Designing a minibinder for a DUF7674 family protein

The surface this binder covers belongs to a DUF7674 family protein from Gammaproteobacteria. It combines a partly nonpolar loop with helices that display aromatic and aliphatic side chains, alongside several charged groups. Every structure and every effect on binding described here is predicted by computation, not measured.

Target sequence: MINRNEMMGPLLTVCPRVKPLWPAFLEDWRDDGVALPLYLFFGDIARLVSSLYQEGCENELRDIFSVIERWCTEGDDYVREATRVGILEDLQNTNLMGPAPPLMR

Starting binder sequence: SAEEIFEKVAESNSPIKSSLGAVMYRAVKKLGPDDEEFVEKALKFFSSMLEKIDSGKKSSSYFSSVLEELDKLISEGDKEAILEFFNEVLN

The predicted pose of the binder on its target:
Amino acid sequence: MINRNEMMGPLLTVCPRVKPLWPAFLEDWRDDGVALPLYLFFGDIARLVSSLYQEGCENELRDIFSVIERWCTEGDDYVREATRVGILEDLQNTNLMGPAPPLMR
Amino acid sequence: SAEEIFEKVAESNSPIKSSLGAVMYRAVKKLGPDDEEFVEKALKFFSSMLEKIDSGKKSSSYFSSVLEELDKLISEGDKEAILEFFNEVLN
Repeated sequence: MINRNEMMGPLLTVCPRVKPLWPAFLEDWRDDGVALPLYLFFGDIARLVSSLYQEGCENELRDIFSVIERWCTEGDDYVREATRVGILEDLQNTNLMGPAPPLMR
Repeated sequence: SAEEIFEKVAESNSPIKSSLGAVMYRAVKKLGPDDEEFVEKALKFFSSMLEKIDSGKKSSSYFSSVLEELDKLISEGDKEAILEFFNEVLN
């Protein structure tokens, strides 16, 4: 089971655009002495996915959605719920729910 | 204390409650651990938000928007704007 502390590793591995965002988020919150508010960070991920879709970055999108699928199937209760409410529902608000046309080719 | 409550909820298995806890913790610690009125209003806001989360009547995008705006206001250090925002969300 992938837990909340492990979930970002796979995404950082496949998505160069998350690499500058995640350390900045950690620097912002790490010193507060409180559990990281990952739900806030997922808004940035959803916006990034929307940007990649508009740019036609098919390989990056495929890799990101593979990680999202892995969170849904291998995640613990927190990770699965965070993926649903933090990412997938935000993508519905941008009308990107369902397969992206470039990724379905 | 309020800080202890928020810190504990930040460890919640509920991602929205967890982020609410973390953001409220930051608000009180940064802006007014000794400001009894601010802390009281922060606790009232927190309780009302927990009720909204538990009710299932609000979308996740609603909570995302509320938390992002609150985090921004806390970063700016504008305690009065935060209190006004609490009222806007609760009314």

The 91-residue binder meets the target mainly through its second and fourth helices. The second lies against the target's Trp29, Val34 and Pro37, and both reach its Tyr39. Each variant makes one or more swaps in the current lead, the best binder so far, which at first is the starting design.

1. What happens with N13F and L67Q? Predicted affinity falls sharply, and the variant has no reliable placement on the target. In the current lead, loop residue Asn13 only grazes the target's Tyr78, while Leu67 in the fourth helix rests on the target's Tyr39. Making that nonpolar contact polar may be costly, though the new ring at position 13 could also be responsible.

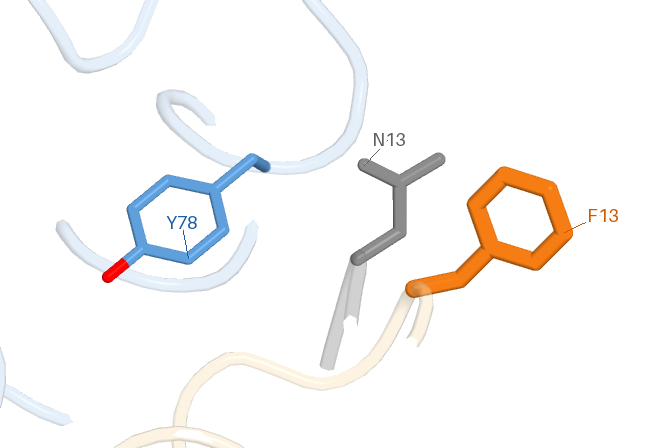
N13F near target Tyr78, with the variant laid onto the earlier pose, the old side chain gray, the new one orange and target residues blue. The close-ups each come from a single predicted structure, whose polar contacts are dashed; the text goes by what most predictions agree on, which may be fewer bonds.

2. How does N13W fare alongside S19M? This variant is predicted to bind far worse, and its position is uncertain. The binder's Ser19, in the second helix, hydrogen bonds to the target backbone at Pro37 and Tyr39. Methionine is larger and lacks the hydroxyl, so it plausibly fits poorly, but its effect cannot be separated from the tryptophan's.

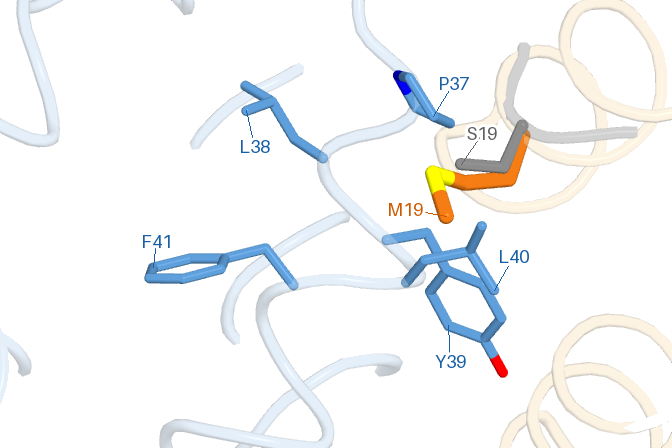
S19M laid onto the earlier pose, beside target residues Pro37 through Phe41.

3. What if A22I and V23I enlarge two neighbors in the second helix? Predicted affinity stays about level, so neither is kept. Ala22 touches the target's Val34 and Pro37, and Ile22 extends this to its Trp29, Ala35 and Leu36. Ile23 keeps target Trp29 and adds Leu40. Nearby hydrogen bonds rearrange, perhaps offsetting the broader packing.

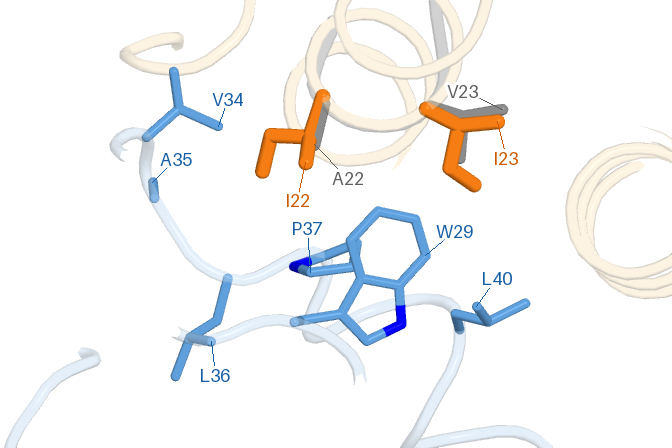
A22I and V23I with target Trp29, Val34 through Pro37, and Leu40.

4. What do E7Q and E11R do in the first helix? The variant is predicted to bind worse. Both glutamates only skim the target. Gln7 gains a hydrogen bond to the backbone of target Gly33, but the binder's Ser19 loses its bond to target Pro37. Arg11 also brings positive charge near the target's Arg4, which may be unfavorable.

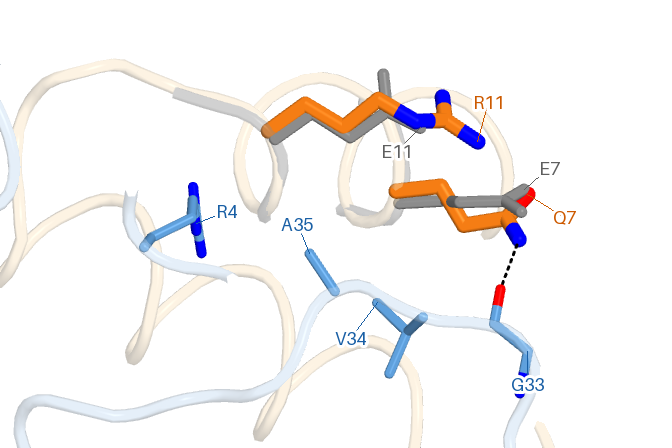
E7Q and E11R near target Arg4, Gly33, Val34 and Ala35.

5. How does the second helix take P15V with A22L? Predicted affinity falls steeply, with no dependable model of the complex. The binder's Pro15 normally nestles against target Tyr78, Glu81 and Ala82, and its Ala22 faces the target loop. Either losing the compact proline ring or adding leucine's bulk could spoil the fit.

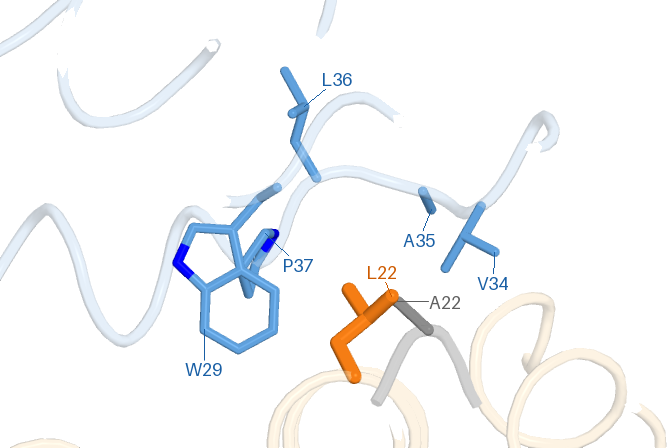
A22L with target Trp29 and Val34 through Pro37.

6. What does Y25I do on its own? It is predicted to bind worse. Both the old tyrosine and the new isoleucine lean on the target's Val34 from the second helix, so the contacts do not explain the loss. A broad ring may cover the valine more effectively.

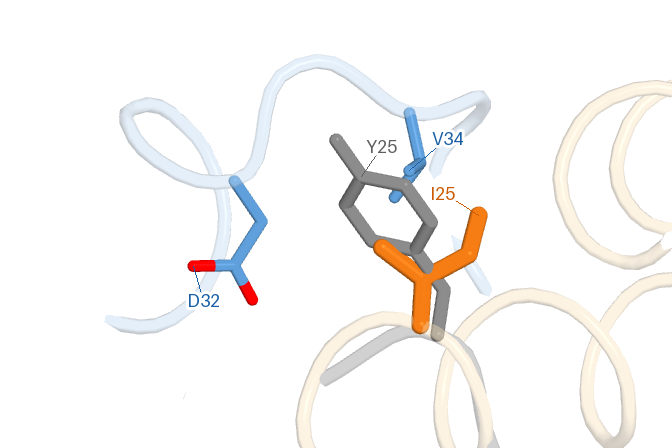
Y25I beside target Asp32 and Val34.

7. What follows from pairing P15S with S60E? Predicted affinity falls a long way, and no convincing bound arrangement emerges. The binder's Ser60, in the fourth helix, hydrogen bonds to target Glu89 and the backbone of target Val85. Glutamate there could crowd the site and repel Glu89, while the other swap removes the proline ring's packing.

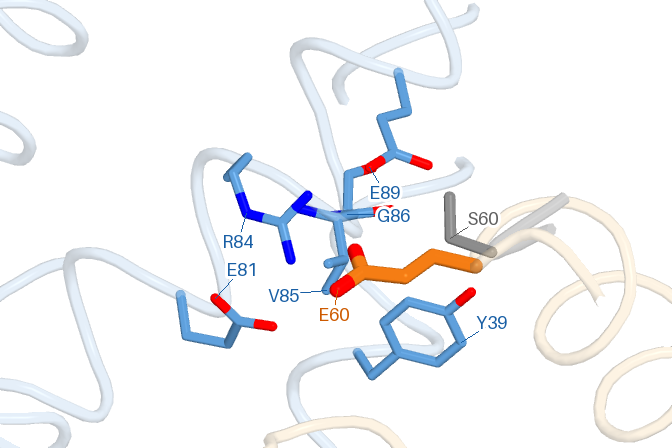
S60E laid onto the earlier pose, near target Tyr39, Val85 and Glu89.

8. Do I16M and L67V, both nonpolar exchanges, make a difference? Yes, the variant is predicted to bind worse. In the second helix, Ile16 spans the target's Tyr39 and Val85, whereas Met16 keeps only Tyr39. Val67 touches target Leu40 in place of Tyr39, and the binder's Ser60 and Ser64 also lose contacts with that tyrosine. This suggests a looser enclosure around its ring.

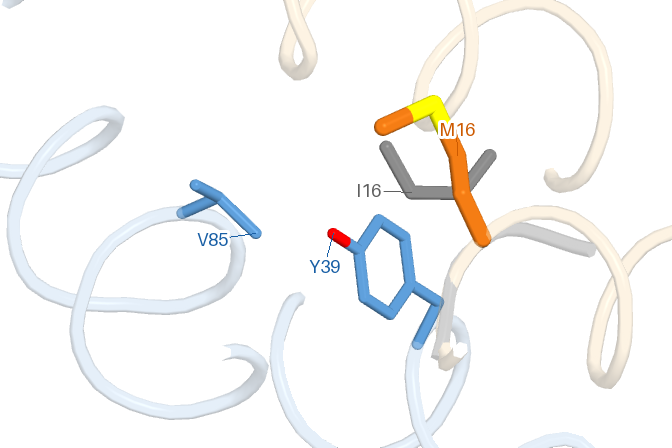
I16M with target Tyr39 and Val85.

9. What comes of lengthening an acid in the fourth helix with D71E? Predicted affinity is essentially unchanged. Asp71 touches the target's Leu40 and lies near its negatively charged Asp28. Glu71 gives up the leucine contact and remains close to Asp28, so any repulsion probably persists.

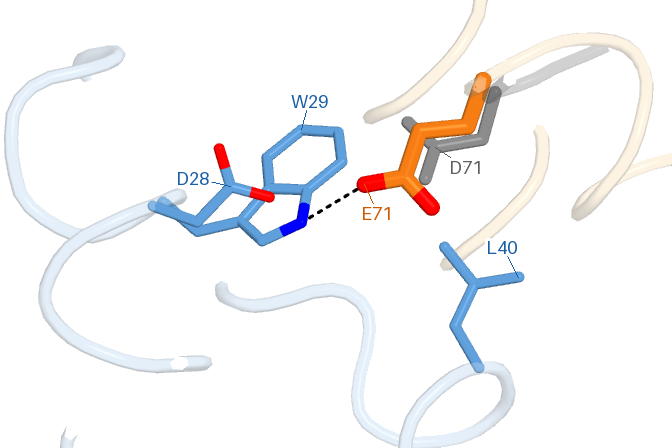
D71E near target Asp28, Trp29 and Leu40.

10. How does the first helix respond to A10L? The variant is predicted to bind far worse and cannot be placed with confidence. Ala10 only brushes the target's Arg4, Val34 and Ala35. With no other swap involved, a likely reading is that this position has too little room for leucine, however light its contacts look.

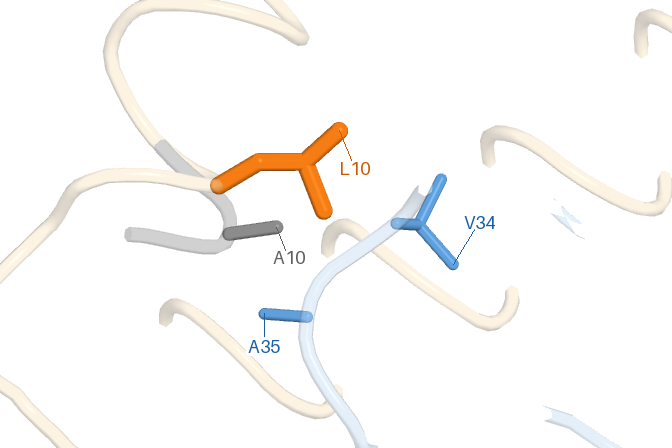
A10L beside target Val34 and Ala35.

11. What about trimming position 71 with D71A? Predicted affinity rises, and this variant becomes the current lead. Ala71 makes only glancing contact with the target's Trp29 and Leu40, but it no longer holds a negative charge near target Asp28. Since glutamate changes little, relief from repulsion is the likely benefit.

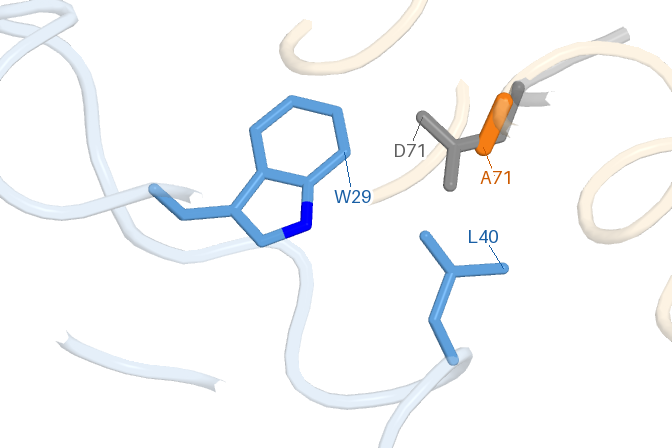
D71A with target Trp29 and Leu40.

12. How do A22I and V23I behave with Ala71 in place? The variant is predicted to bind better, and both swaps are carried forward. Position 22 expands from the target's Pro37 to its Trp29 and the whole stretch from Val34 to Pro37, while Ile23 adds target Leu40. The binder's Ala71 now meets Trp29 too. The same pair is neutral beside Asp71, so the extra packing seems to pay off only once that acid is gone.

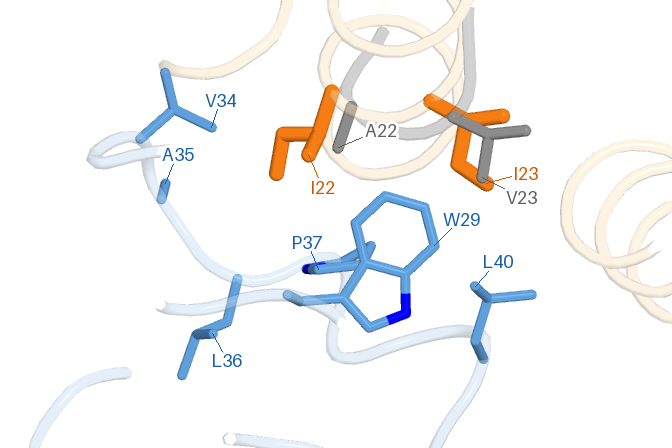
A22I and V23I among target Trp29, Val34 through Pro37, and Leu40.

13. What is the effect of Y25F with A71G? Predicted affinity falls. Phe25 keeps the tyrosine's contact with target Val34, but Gly71 hardly reaches target Trp29, and the binder's Ile22 loses that ring as well. Glycine may cost both packing and helix stability, although the missing tyrosine hydroxyl could contribute.

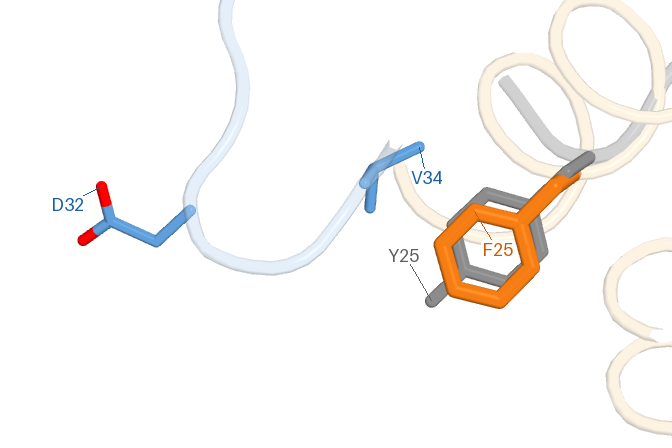
Y25F near target Asp32 and Val34.

14. Where do S12E and I22L take the design? It is predicted to bind worse. Loop residue Ser12 makes a backbone hydrogen bond to the target's Arg4, which Glu12 lacks. Leu22 retains target Ala35 through Pro37 but loses Trp29 and Val34. Isoleucine, branching closer to the backbone, may suit this site better, though either swap could account for the result.

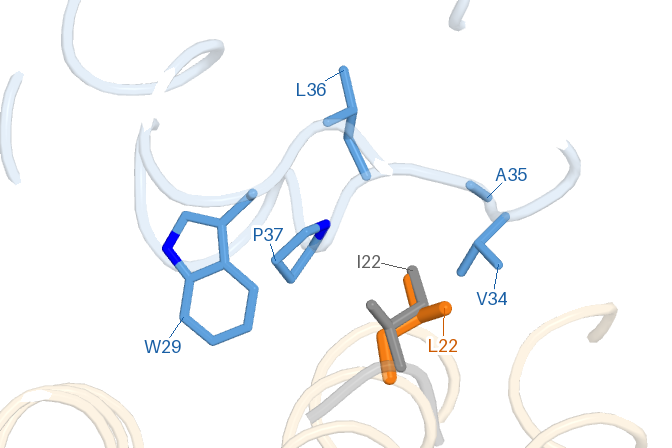
I22L with target Trp29 and Val34 through Pro37.

15. What happens when I22W accompanies R26Q? Predicted affinity falls heavily, leaving no trustworthy bound structure. Tryptophan may be too large for the space that Ile22 fills. One helical turn away, the binder's Arg26 lies against target Trp29 and hydrogen bonds to the target backbone at Asp28 and Trp29, contacts that the shorter glutamine might not reproduce.

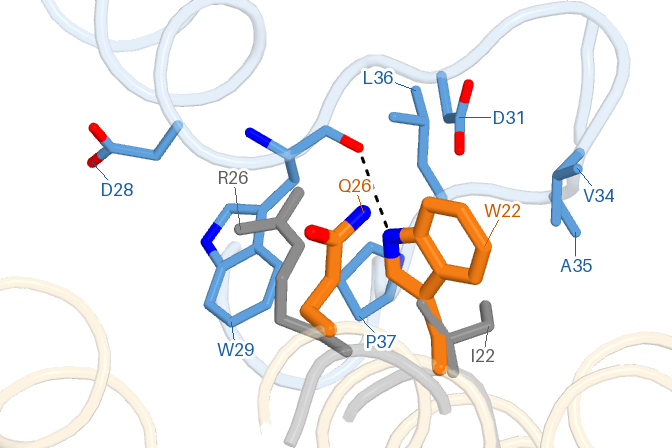
I22W and R26Q near target Asp28, Trp29, Asp31 and Val34 through Pro37.

16. How do S19D and P33L fare together? The variant is predicted to bind better and becomes the current lead, with both swaps kept. Where Ser19 hydrogen bonds to the target backbone at Tyr39, Asp19 reaches Leu38, Tyr39 and Leu40. These begin a helix, where exposed backbone NH groups typically welcome a carboxylate. Binder position 33 sits in a loop without lasting target contact before or after, so Asp19 is the likelier cause, though it is not tested alone.

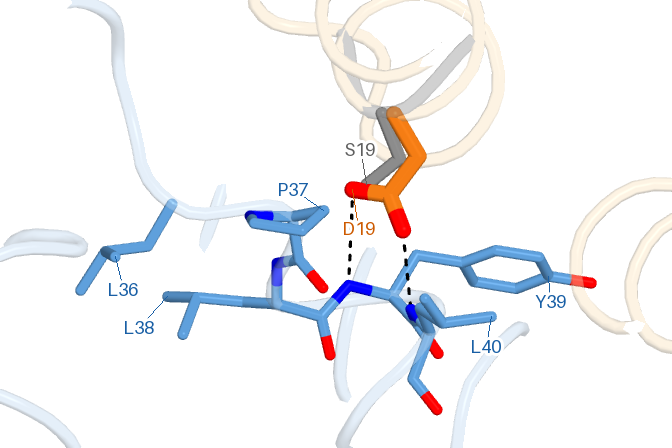
S19D beside target residues Leu36 through Leu40.

17. What do L67F and S75K bring to the fourth helix? Predicted affinity hardly moves, and the current lead stays. Phe67 rests on the target's Tyr39 as leucine does. Unlike Ser75, Lys75 reaches the target, forming a salt bridge with its Asp28, and the binder's Lys29 pairs with target Asp31. However, the binder's Arg26 loses its bridges to target Asp28 and Asp32, so gains and losses may cancel.

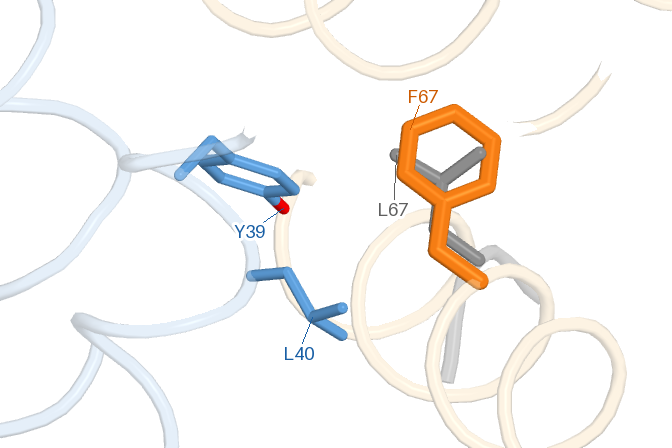
L67F with target Tyr39 and Leu40.

18. What does R26H change by itself? The variant is predicted to bind about as well, and is not adopted. Histidine gives up arginine's salt bridges to the target's Asp28 and Asp32 but sits against its Trp29 and Asp31. That packing, with a new bridge from binder Lys29 to target Asp31, may compensate.

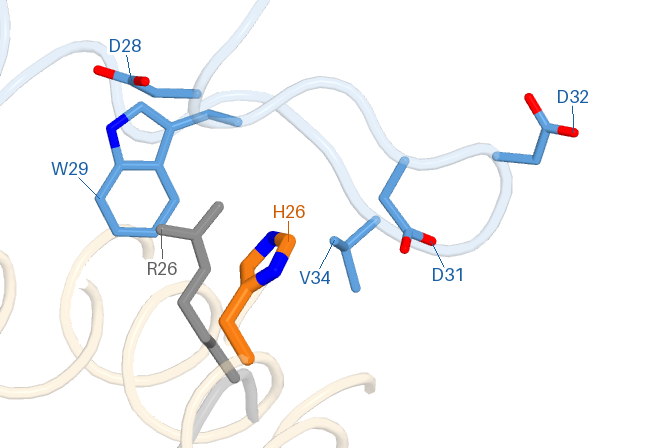
R26H among target Asp28, Trp29, Asp31, Asp32 and Val34.

19. What results from E7K with I82V? Predicted affinity falls markedly. Lys7 presses against the target's Gly33 and Val34, which Glu7 only skims, while position 82 in the binder's fifth helix has no persistent target contact in either form. The binder's Arg26 loses its bridges to target Asp28 and Asp32, but other variants tolerate that, so the contacts leave this large drop unexplained.

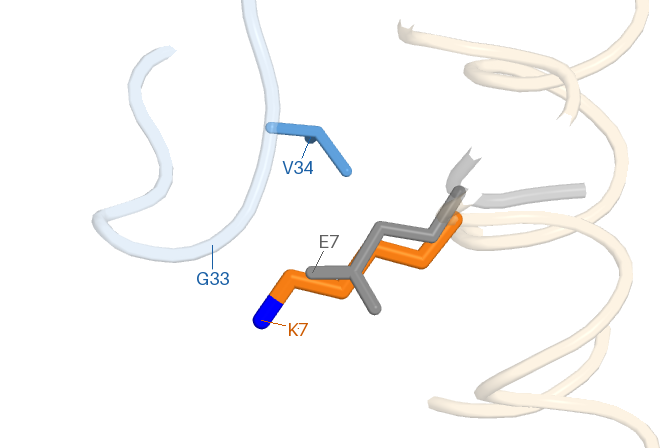
E7K beside target Gly33 and Val34.

The best design overall carries S19D, A22I, V23I, P33L and D71A. It is predicted to bind far better than the starting design, and its interface is modelled with confidence.

Final binder sequence: SAEEIFEKVAESNSPIKSDLGIIMYRAVKKLGLDDEEFVEKALKFFSSMLEKIDSGKKSSSYFSSVLEELAKLISEGDKEAILEFFNEVLN

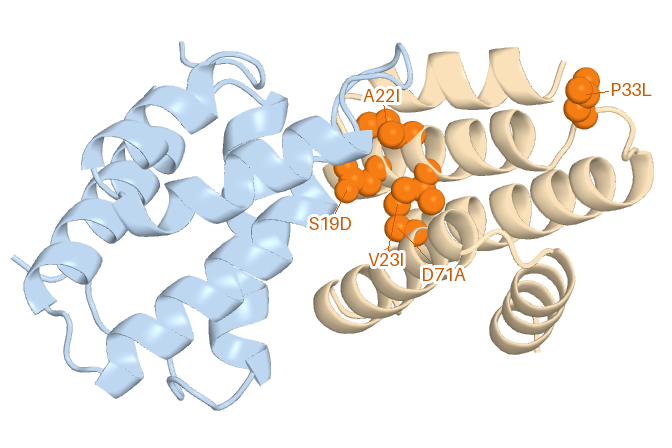
The whole final complex, with the target pale blue, the binder pale orange and side chains that differ from the start as orange spheres.

For this target, the predictions favor isoleucines at binder positions 22 and 23 to cover the target's Trp29, Leu40 and the loop between them, together with a small, uncharged alanine at 71. They also appear to favor aspartate at 19, facing the backbone where a target helix begins. The binder's Ile16, Ser60, Ser64 and a large nonpolar residue at 67 surround target Tyr39, while its Pro15 and Tyr25 cover neighboring patches. Position 26 accepts arginine or histidine against target Trp29.

The predictions argue against an acid at binder position 71, leucine at 10 and isoleucine at 25. Less certainly, because these swaps come in pairs, they also discourage large rings at 13, methionine at 16 or 19, leucine or tryptophan at 22, glutamate at 60, a smaller or polar residue at 67, glycine at 71, and replacing the binder's Glu7 or Pro15.